Researcher: The target is PTS cellobiose transporter subunit IIA, from bacteria: MSKVERLSEVAMKIITCAGLAKSNYLLALEDAKKGNMEEAHKKLQEGSDVFSEAHHIHASALSDEMKQLEPQVTLLLVHAEDQLMNAETIKILVQELMEIHQPQ

The starting nanobody is: QVQLQESGGGLVQPGGSLRLSCAASGFTDRIVWMYWVRQAPGEGREWVSVIYVKHGATTYADSVKGRFTIARDNVKNTLYLLMDSLKSDDTAVYYCAADVRIGDSYYTEKHWGQGTQVTVSS

Predicted structure:
Amino acid sequence: MSKVERLSEVAMKIITCAGLAKSNYLLALEDAKKGNMEEAHKKLQEGSDVFSEAHHIHASALSDEMKQLEPQVTLLLVHAEDQLMNAETIKILVQELMEIHQPQ
Amino acid sequence: QVQLQESGGGLVQPGGSLRLSCAASGFTDRIVWMYWVRQAPGEGREWVSVIYVKHGATTYADSVKGRFTIARDNVKNTLYLLMDSLKSDDTAVYYCAADVRIGDSYYTEKHWGQGTQVTVSS
Repeated sequence: MSKVERLSEVAMKIITCAGLAKSNYLLALEDAKKGNMEEAHKKLQEGSDVFSEAHHIHASALSDEMKQLEPQVTLLLVHAEDQLMNAETIKILVQELMEIHQPQ
Repeated sequence: QVQLQESGGGLVQPGGSLRLSCAASGFTDRIVWMYWVRQAPGEGREWVSVIYVKHGATTYADSVKGRFTIARDNVKNTLYLLMDSLKSDDTAVYYCAADVRIGDSYYTEKHWGQGTQVTVSS
């Protein structure tokens, strides 16, 4: 496989997982807003599990870059990085908003 | 061993539709990712679409977004590519691929089908 083909595969998988993680985090917030905190935490955990897959793919790509002594960068991979960071940021904000909506 | 067999290719006019199938057999419960990849004459391979099998989440190349749909039938272990609004630029050999988990690790092995020809011509 060429470098572009390999990096495109990595990027598409990261984008897929990051999008799914974000969706679960936002659905968790919707449950929390309705007072369904058990379902909210379940969805938050599901999003985190999917994010872990993206993290492993990303870590493997970084390890490979360290071995090859040349940059492993494409515009699509940069986009995947943005989506990964976006999902992590959304998780943090959702956790804080769930605290606000938590019934006592 | 996982084995993949594509079908459904053929000749179609611009604006037409086709459905490609990829039948998976073997240890299919260990499949993590499935893909459609295409190769036009004289060109490198292009990733068309991916599906994360456990959750069904998908991503598409920009060149096919809105026109192609990837779907998987978990009961039949069959991956589909529904192609609408076909253009001459879609002419290629289409390959099915799968990442199959080995043991209990995150390590996977990629398996490829033999391809099916799609020709979009007047």

How does it sit?

Modeller: It lies against a mostly helical surface. Numbering each chain sequentially, binder Trp33 rests on target Lys13, Thr16, Cys17 and Ile57, while CDR2 reaches target Met12, Leu20 and Glu53. Binder Arg45, Asp99 and Lys110 form salt bridges with target Glu5, Lys13 and Glu9, respectively. All structures and binding effects here are computed, not measured.

Researcher: What do the binder mutations p.Arg30Ser and p.Ile102Pro do?

Modeller: Neither original residue touches the target consistently. Predicted affinity is about the same, so the start remains the working design. The replacements make no lasting contact either, which probably explains it.

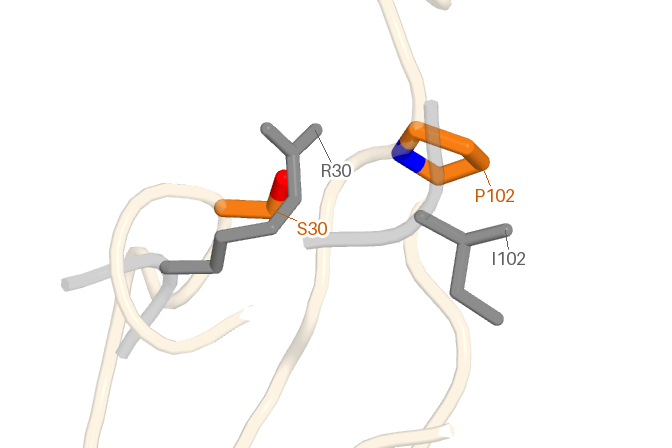
Binder p.Arg30Ser and p.Ile102Pro, with old side chains gray and new ones orange; target residues, blue in close-ups, are too distant to appear. Only one of the repeated predictions is pictured each time, with dashes for its possible hydrogen bonds; only those that persist from model to model count as bonds in the text.

Researcher: And p.Tyr106Ser with p.Lys110Arg?

Modeller: Tyr106 leans on target His56, and Lys110 pairs with target Glu9. Predicted affinity falls sharply. No reliable pose emerges, so neither CDR3 mutation can be singled out.

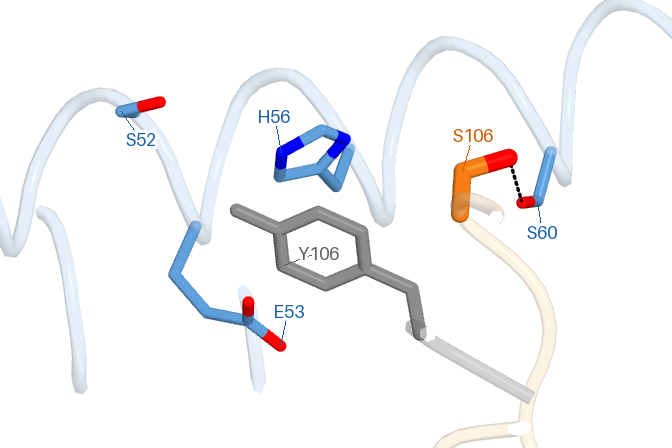
Binder p.Tyr106Ser near target Glu53 and His56.

Researcher: What about p.Arg30Gly with p.Thr59Tyr?

Modeller: Arg30 has no regular partner, while Thr59 in CDR2 touches target Met12 and hydrogen-bonds to target Thr16. The calculation disfavors the pair. The pose is uncertain, but tyrosine may be unable to reproduce threonine's short-range bond.

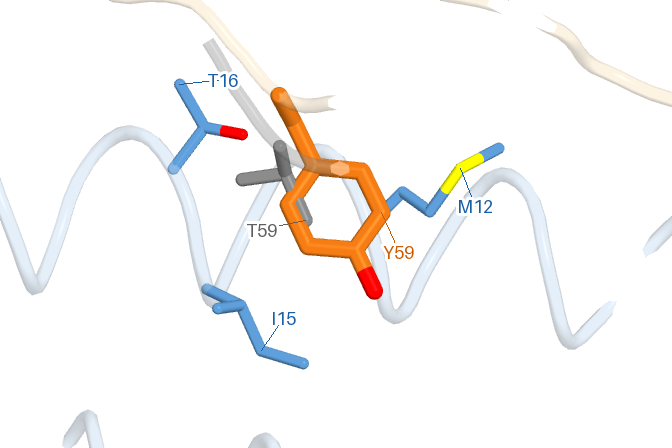
Binder p.Thr59Tyr near target Met12, Ile15 and Thr16.

Researcher: And p.Tyr52Arg?

Modeller: Tyr52 in CDR2 lies against target Cys17 and Glu53. Predicted affinity rises, and this becomes the working design. Arginine forms a salt bridge with Glu53, apparently outweighing lost contacts, including binder His55 with target Val50 and binder Tyr106 with target His56.

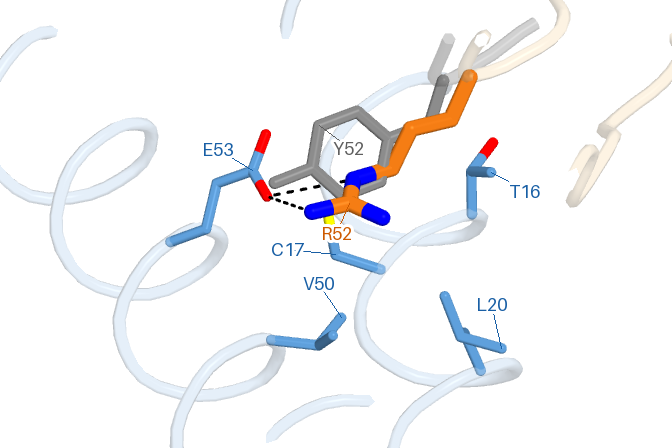
Binder p.Tyr52Arg near target Cys17 and Glu53.

Researcher: What does p.Thr59Tyr do alone?

Modeller: Thr59 now touches target Met12 and Ile15 and bonds to both the backbone and side chain of target Thr16. With tyrosine, predicted affinity is lower. The ring keeps that packing but loses both bonds, and binder Val50 leaves Met12, suggesting a poor fit for something so large.

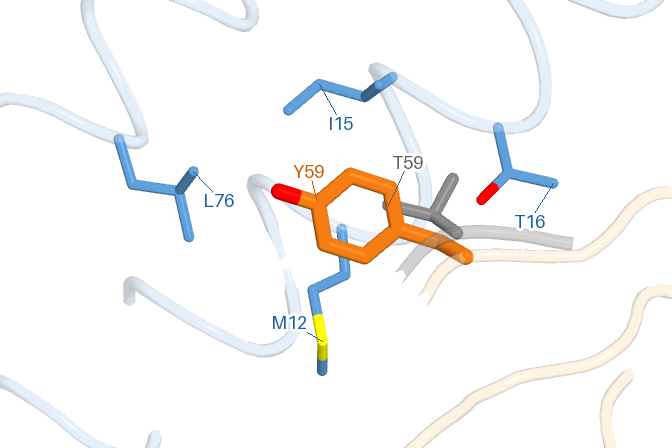
Binder p.Thr59Tyr near target Met12, Ile15, Thr16 and Leu76.

Researcher: How about p.Val50Ile with p.Asp99Asn?

Modeller: Binder Val50 touches target Met12. Asp99 in CDR3 pairs with target Lys13 but sits near the like-charged target Glu9. This step is strongly disfavored by the calculation and gives no dependable pose. Losing the salt bridge may cost more than easing the repulsion gains, though the larger isoleucine could contribute.

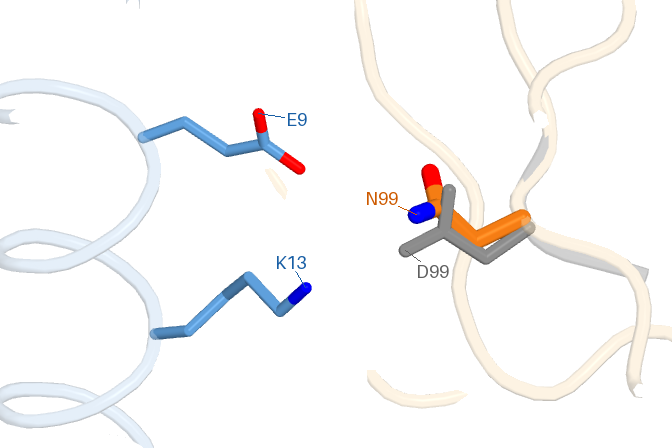
Binder p.Asp99Asn, overlaid on the earlier pose, near target Glu9 and Lys13.

Researcher: And p.Tyr35Phe with p.Ala57Ser?

Modeller: Tyr35 in CDR1 packs against and hydrogen-bonds to target Glu9 and Lys13, while Ala57 in CDR2 meets target Leu20. Predicted affinity hardly moves, and neither is kept. Both replacements preserve the packing, so the bonds from tyrosine's hydroxyl seem dispensable.

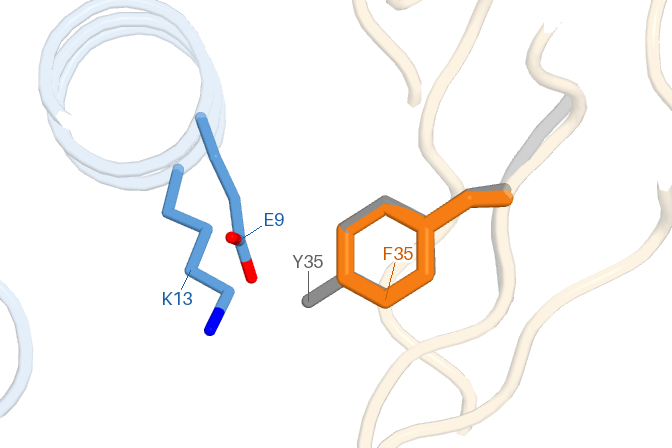
Binder p.Tyr35Phe near target Glu9 and Lys13.

Researcher: What about p.Thr58Val with p.Lys110Asn?

Modeller: Thr58 in CDR2 only grazes target Thr16, and Lys110 pairs with target Glu9. Predicted affinity is much lower. Losing that charge pair is a plausible cause, but two mutations and an unresolved pose leave it open.

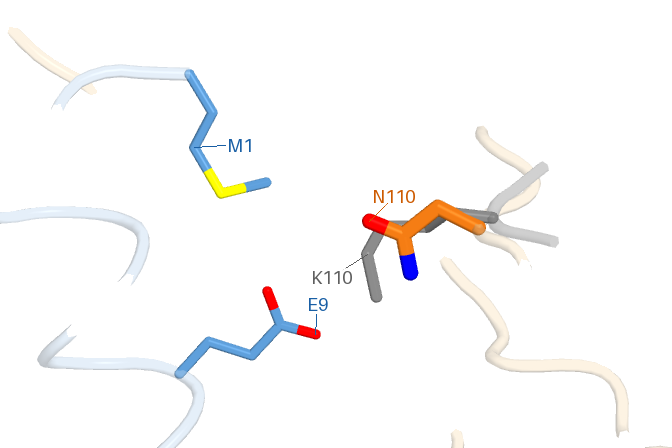
Binder p.Lys110Asn near target Met1 and Glu9.

Researcher: And p.His55Lys with p.Tyr107Asp?

Modeller: His55 in CDR2 rests on target Leu20, while Tyr107 in CDR3 has no stable contact. The calculation favors the pair, and both join the working design. Lys55 keeps the Leu20 contact, Asp107 brushes target His56, and binder Tyr106 regains His56, although binder Thr59 leaves target Ile15. CDR3 may sit better, but the credit cannot be divided.

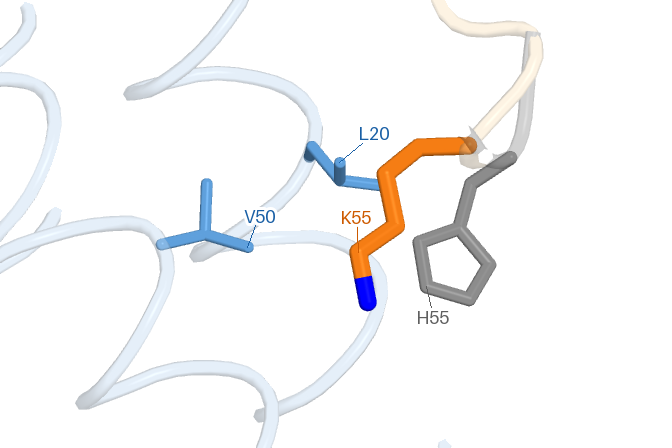
Binder p.His55Lys near target Leu20 and Val50.

Researcher: What happens with p.Arg52Tyr and p.Tyr106Arg?

Modeller: Arg52 holds a salt bridge to target Glu53, and Tyr106 touches target His56. Predicted affinity is higher, so both are carried forward. Arg106 packs against His56 and adds a hydrogen bond, Tyr52 again covers target Cys17 and Glu53, and binder Lys55 reaches target Val50. Since arginine was favored at 52 earlier, Arg106's new bond may drive the gain, though it is not tested alone.

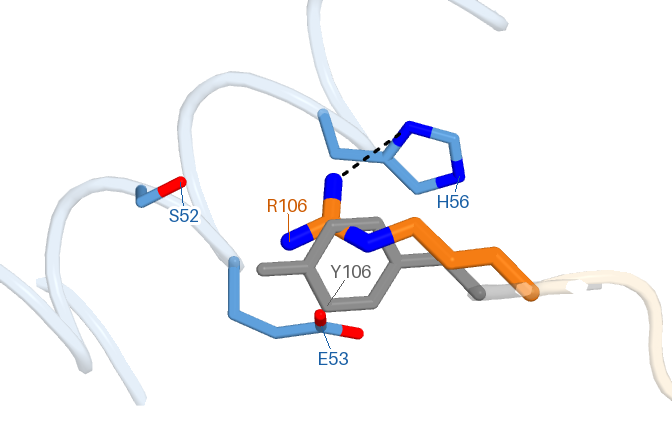
Binder p.Tyr106Arg near target Ser52, Glu53 and His56.

Researcher: And p.Thr59Ser?

Modeller: Thr59 touches target Met12 and bonds to the backbone and side chain of target Thr16. Predicted affinity falls. Serine keeps only the side-chain bond, suggesting that threonine's methyl group both supplies packing and orients the hydroxyl.

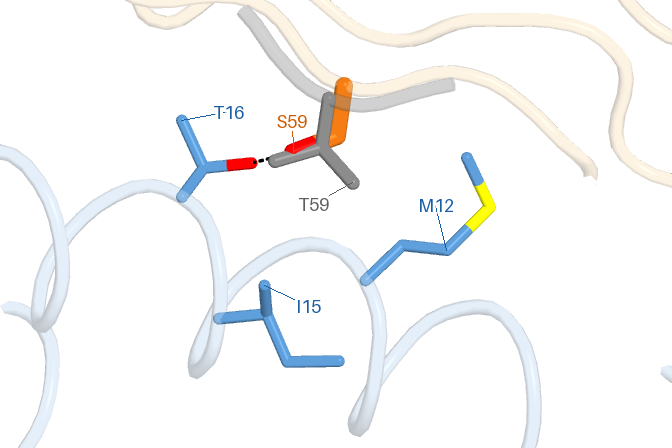
Binder p.Thr59Ser near target Met12, Ile15 and Thr16.

Researcher: How about p.Thr58Ser with p.Asp99Asn?

Modeller: Thr58 skims target Thr16, and Asp99 pairs with target Lys13 near target Glu9. There is a steep fall in predicted affinity. Ser58 still skims Thr16, while Asn99 offers Lys13 a hydrogen bond in place of the salt bridge. The missing charge is the likelier cause, as both steps containing Asn99 fare badly.

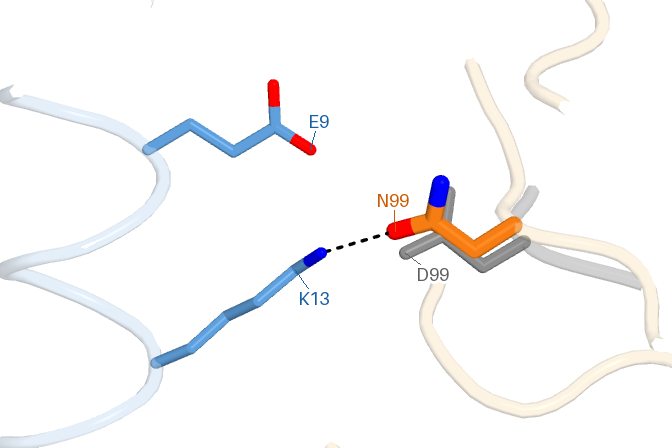
Binder p.Asp99Asn near target Glu9 and Lys13.

Researcher: And p.Ala57His?

Modeller: Ala57 sits against target Leu20. Histidine is disfavored by the calculation. It keeps Leu20 and adds target Thr16, so the contacts alone do not explain the loss.

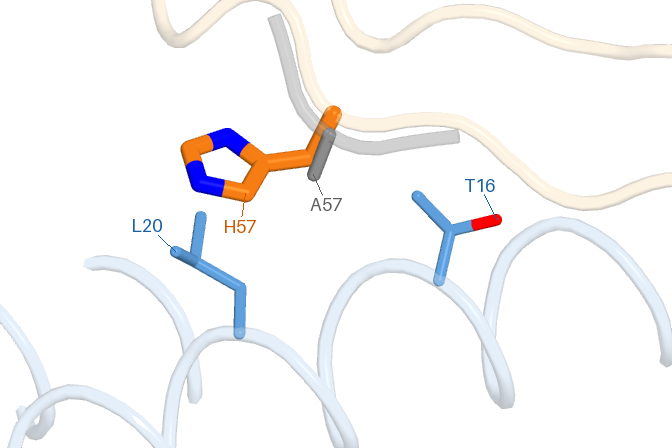
Binder p.Ala57His near target Thr16 and Leu20.

Researcher: What does p.Tyr35His do?

Modeller: Tyr35 lies on target Glu9 and Lys13 and bonds to both. Predicted affinity is essentially unchanged, and the working design keeps tyrosine. Histidine retains only the Glu9 packing, with some contacts shifting elsewhere, which again suggests those bonds add little.

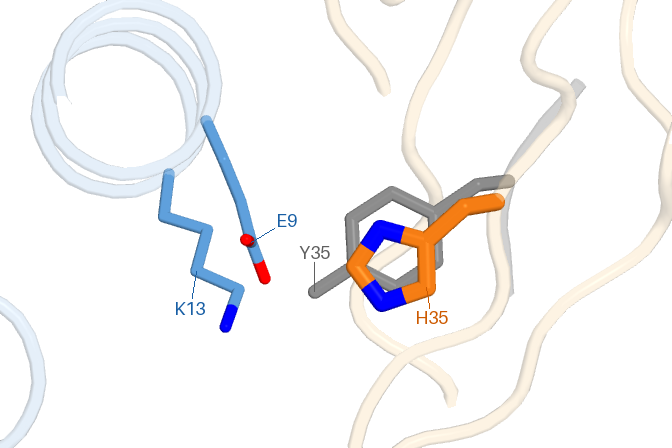
Binder p.Tyr35His near target Glu9 and Lys13.

Researcher: And p.Trp33Asp with p.Arg106Tyr?

Modeller: Trp33 in CDR1 covers target Lys13, Thr16 and Cys17, and Arg106 bonds to target His56. The calculation heavily disfavors this step and cannot place the binder reliably. A small, charged aspartate probably cannot replace the broad ring, and removing Arg106 may add to the cost.

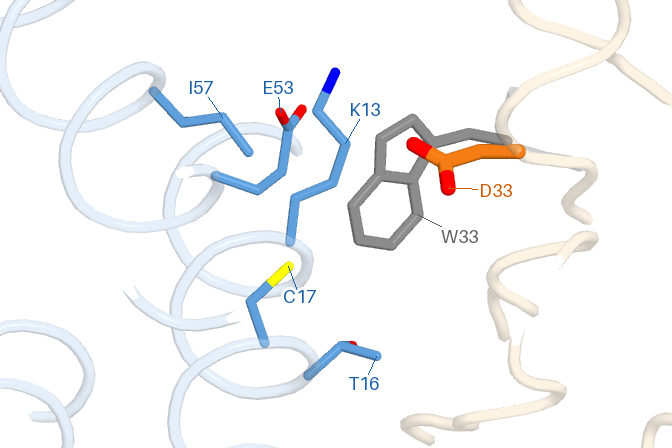
Binder p.Trp33Asp, overlaid on the earlier pose, near target Lys13, Thr16 and Cys17.

Researcher: What about p.Trp33Glu with p.Asp99Gln?

Modeller: Trp33 covers that same patch, and Asp99 pairs with target Lys13. Predicted affinity is far lower, with no trustworthy pose. Lys13 would lose both its aromatic cover and its charge partner, and either could matter.

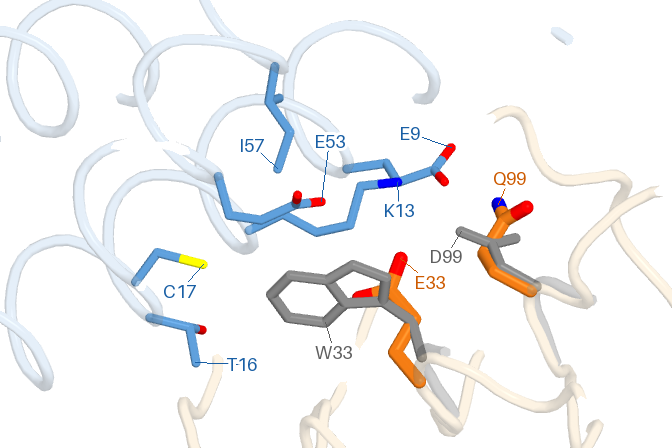
Binder p.Trp33Glu and p.Asp99Gln, overlaid on the earlier pose, near target Glu9, Lys13, Thr16 and Cys17.

Researcher: And p.Thr58Ile with p.Thr59Ile?

Modeller: Thr58 lightly contacts target Thr16, while Thr59 bonds to it and touches target Met12. Predicted affinity falls a long way. Ile58 has no persistent contact, and Ile59 meets Met12 and Thr16 without hydrogen bonds. Binder Arg45 also loses its salt bridge to target Glu5. The missing hydroxyl at 59 plausibly contributes, though both residues change together.

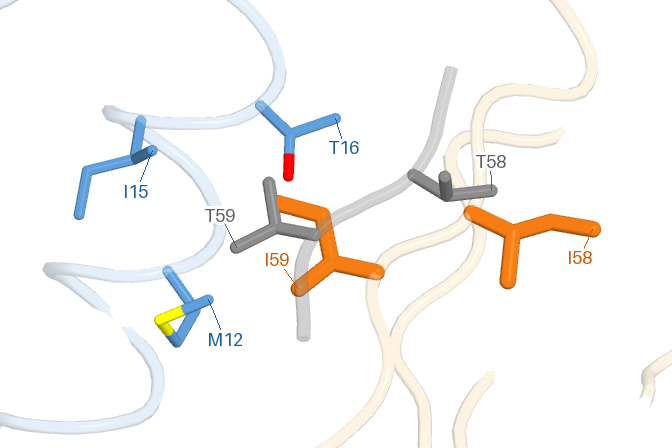
Binder p.Thr58Ile and p.Thr59Ile near target Met12, Ile15 and Thr16.

Researcher: Which design ranks highest overall?

Modeller: The one carrying p.His55Lys, p.Tyr106Arg and p.Tyr107Asp, with position 52 back at tyrosine: QVQLQESGGGLVQPGGSLRLSCAASGFTDRIVWMYWVRQAPGEGREWVSVIYVKKGATTYADSVKGRFTIARDNVKNTLYLLMDSLKSDDTAVYYCAADVRIGDSRDTEKHWGQGTQVTVSS

Its predicted affinity is far higher than the start's, and its interface is modelled with moderate confidence.

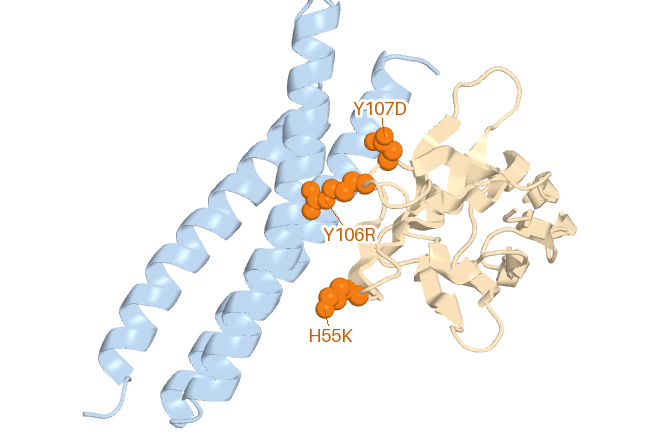
The final complex, with the target pale blue, the binder pale orange and side chains that differ from the start as orange spheres.

Researcher: What does this target want from a binder?

Modeller: The predictions favor threonine at binder position 59, combining packing on target Met12 with hydrogen bonds to target Thr16. From paired mutations only, they also favor a broad aromatic at 33, a negative Asp99 facing target Lys13, and a positive Lys110 facing target Glu9. The best combination adds Lys55 against target Leu20 and Val50, with Arg106 and Asp107 by target His56.

Binder position 52 can meet target Glu53 with arginine or tyrosine, and 35 tolerates phenylalanine or histidine. The predictions argue against acids at 33, neutral amides at 99 or 110, a residue as bulky as histidine at 57, and any replacement at 59 that gives up either its packing or its hydrogen bonds.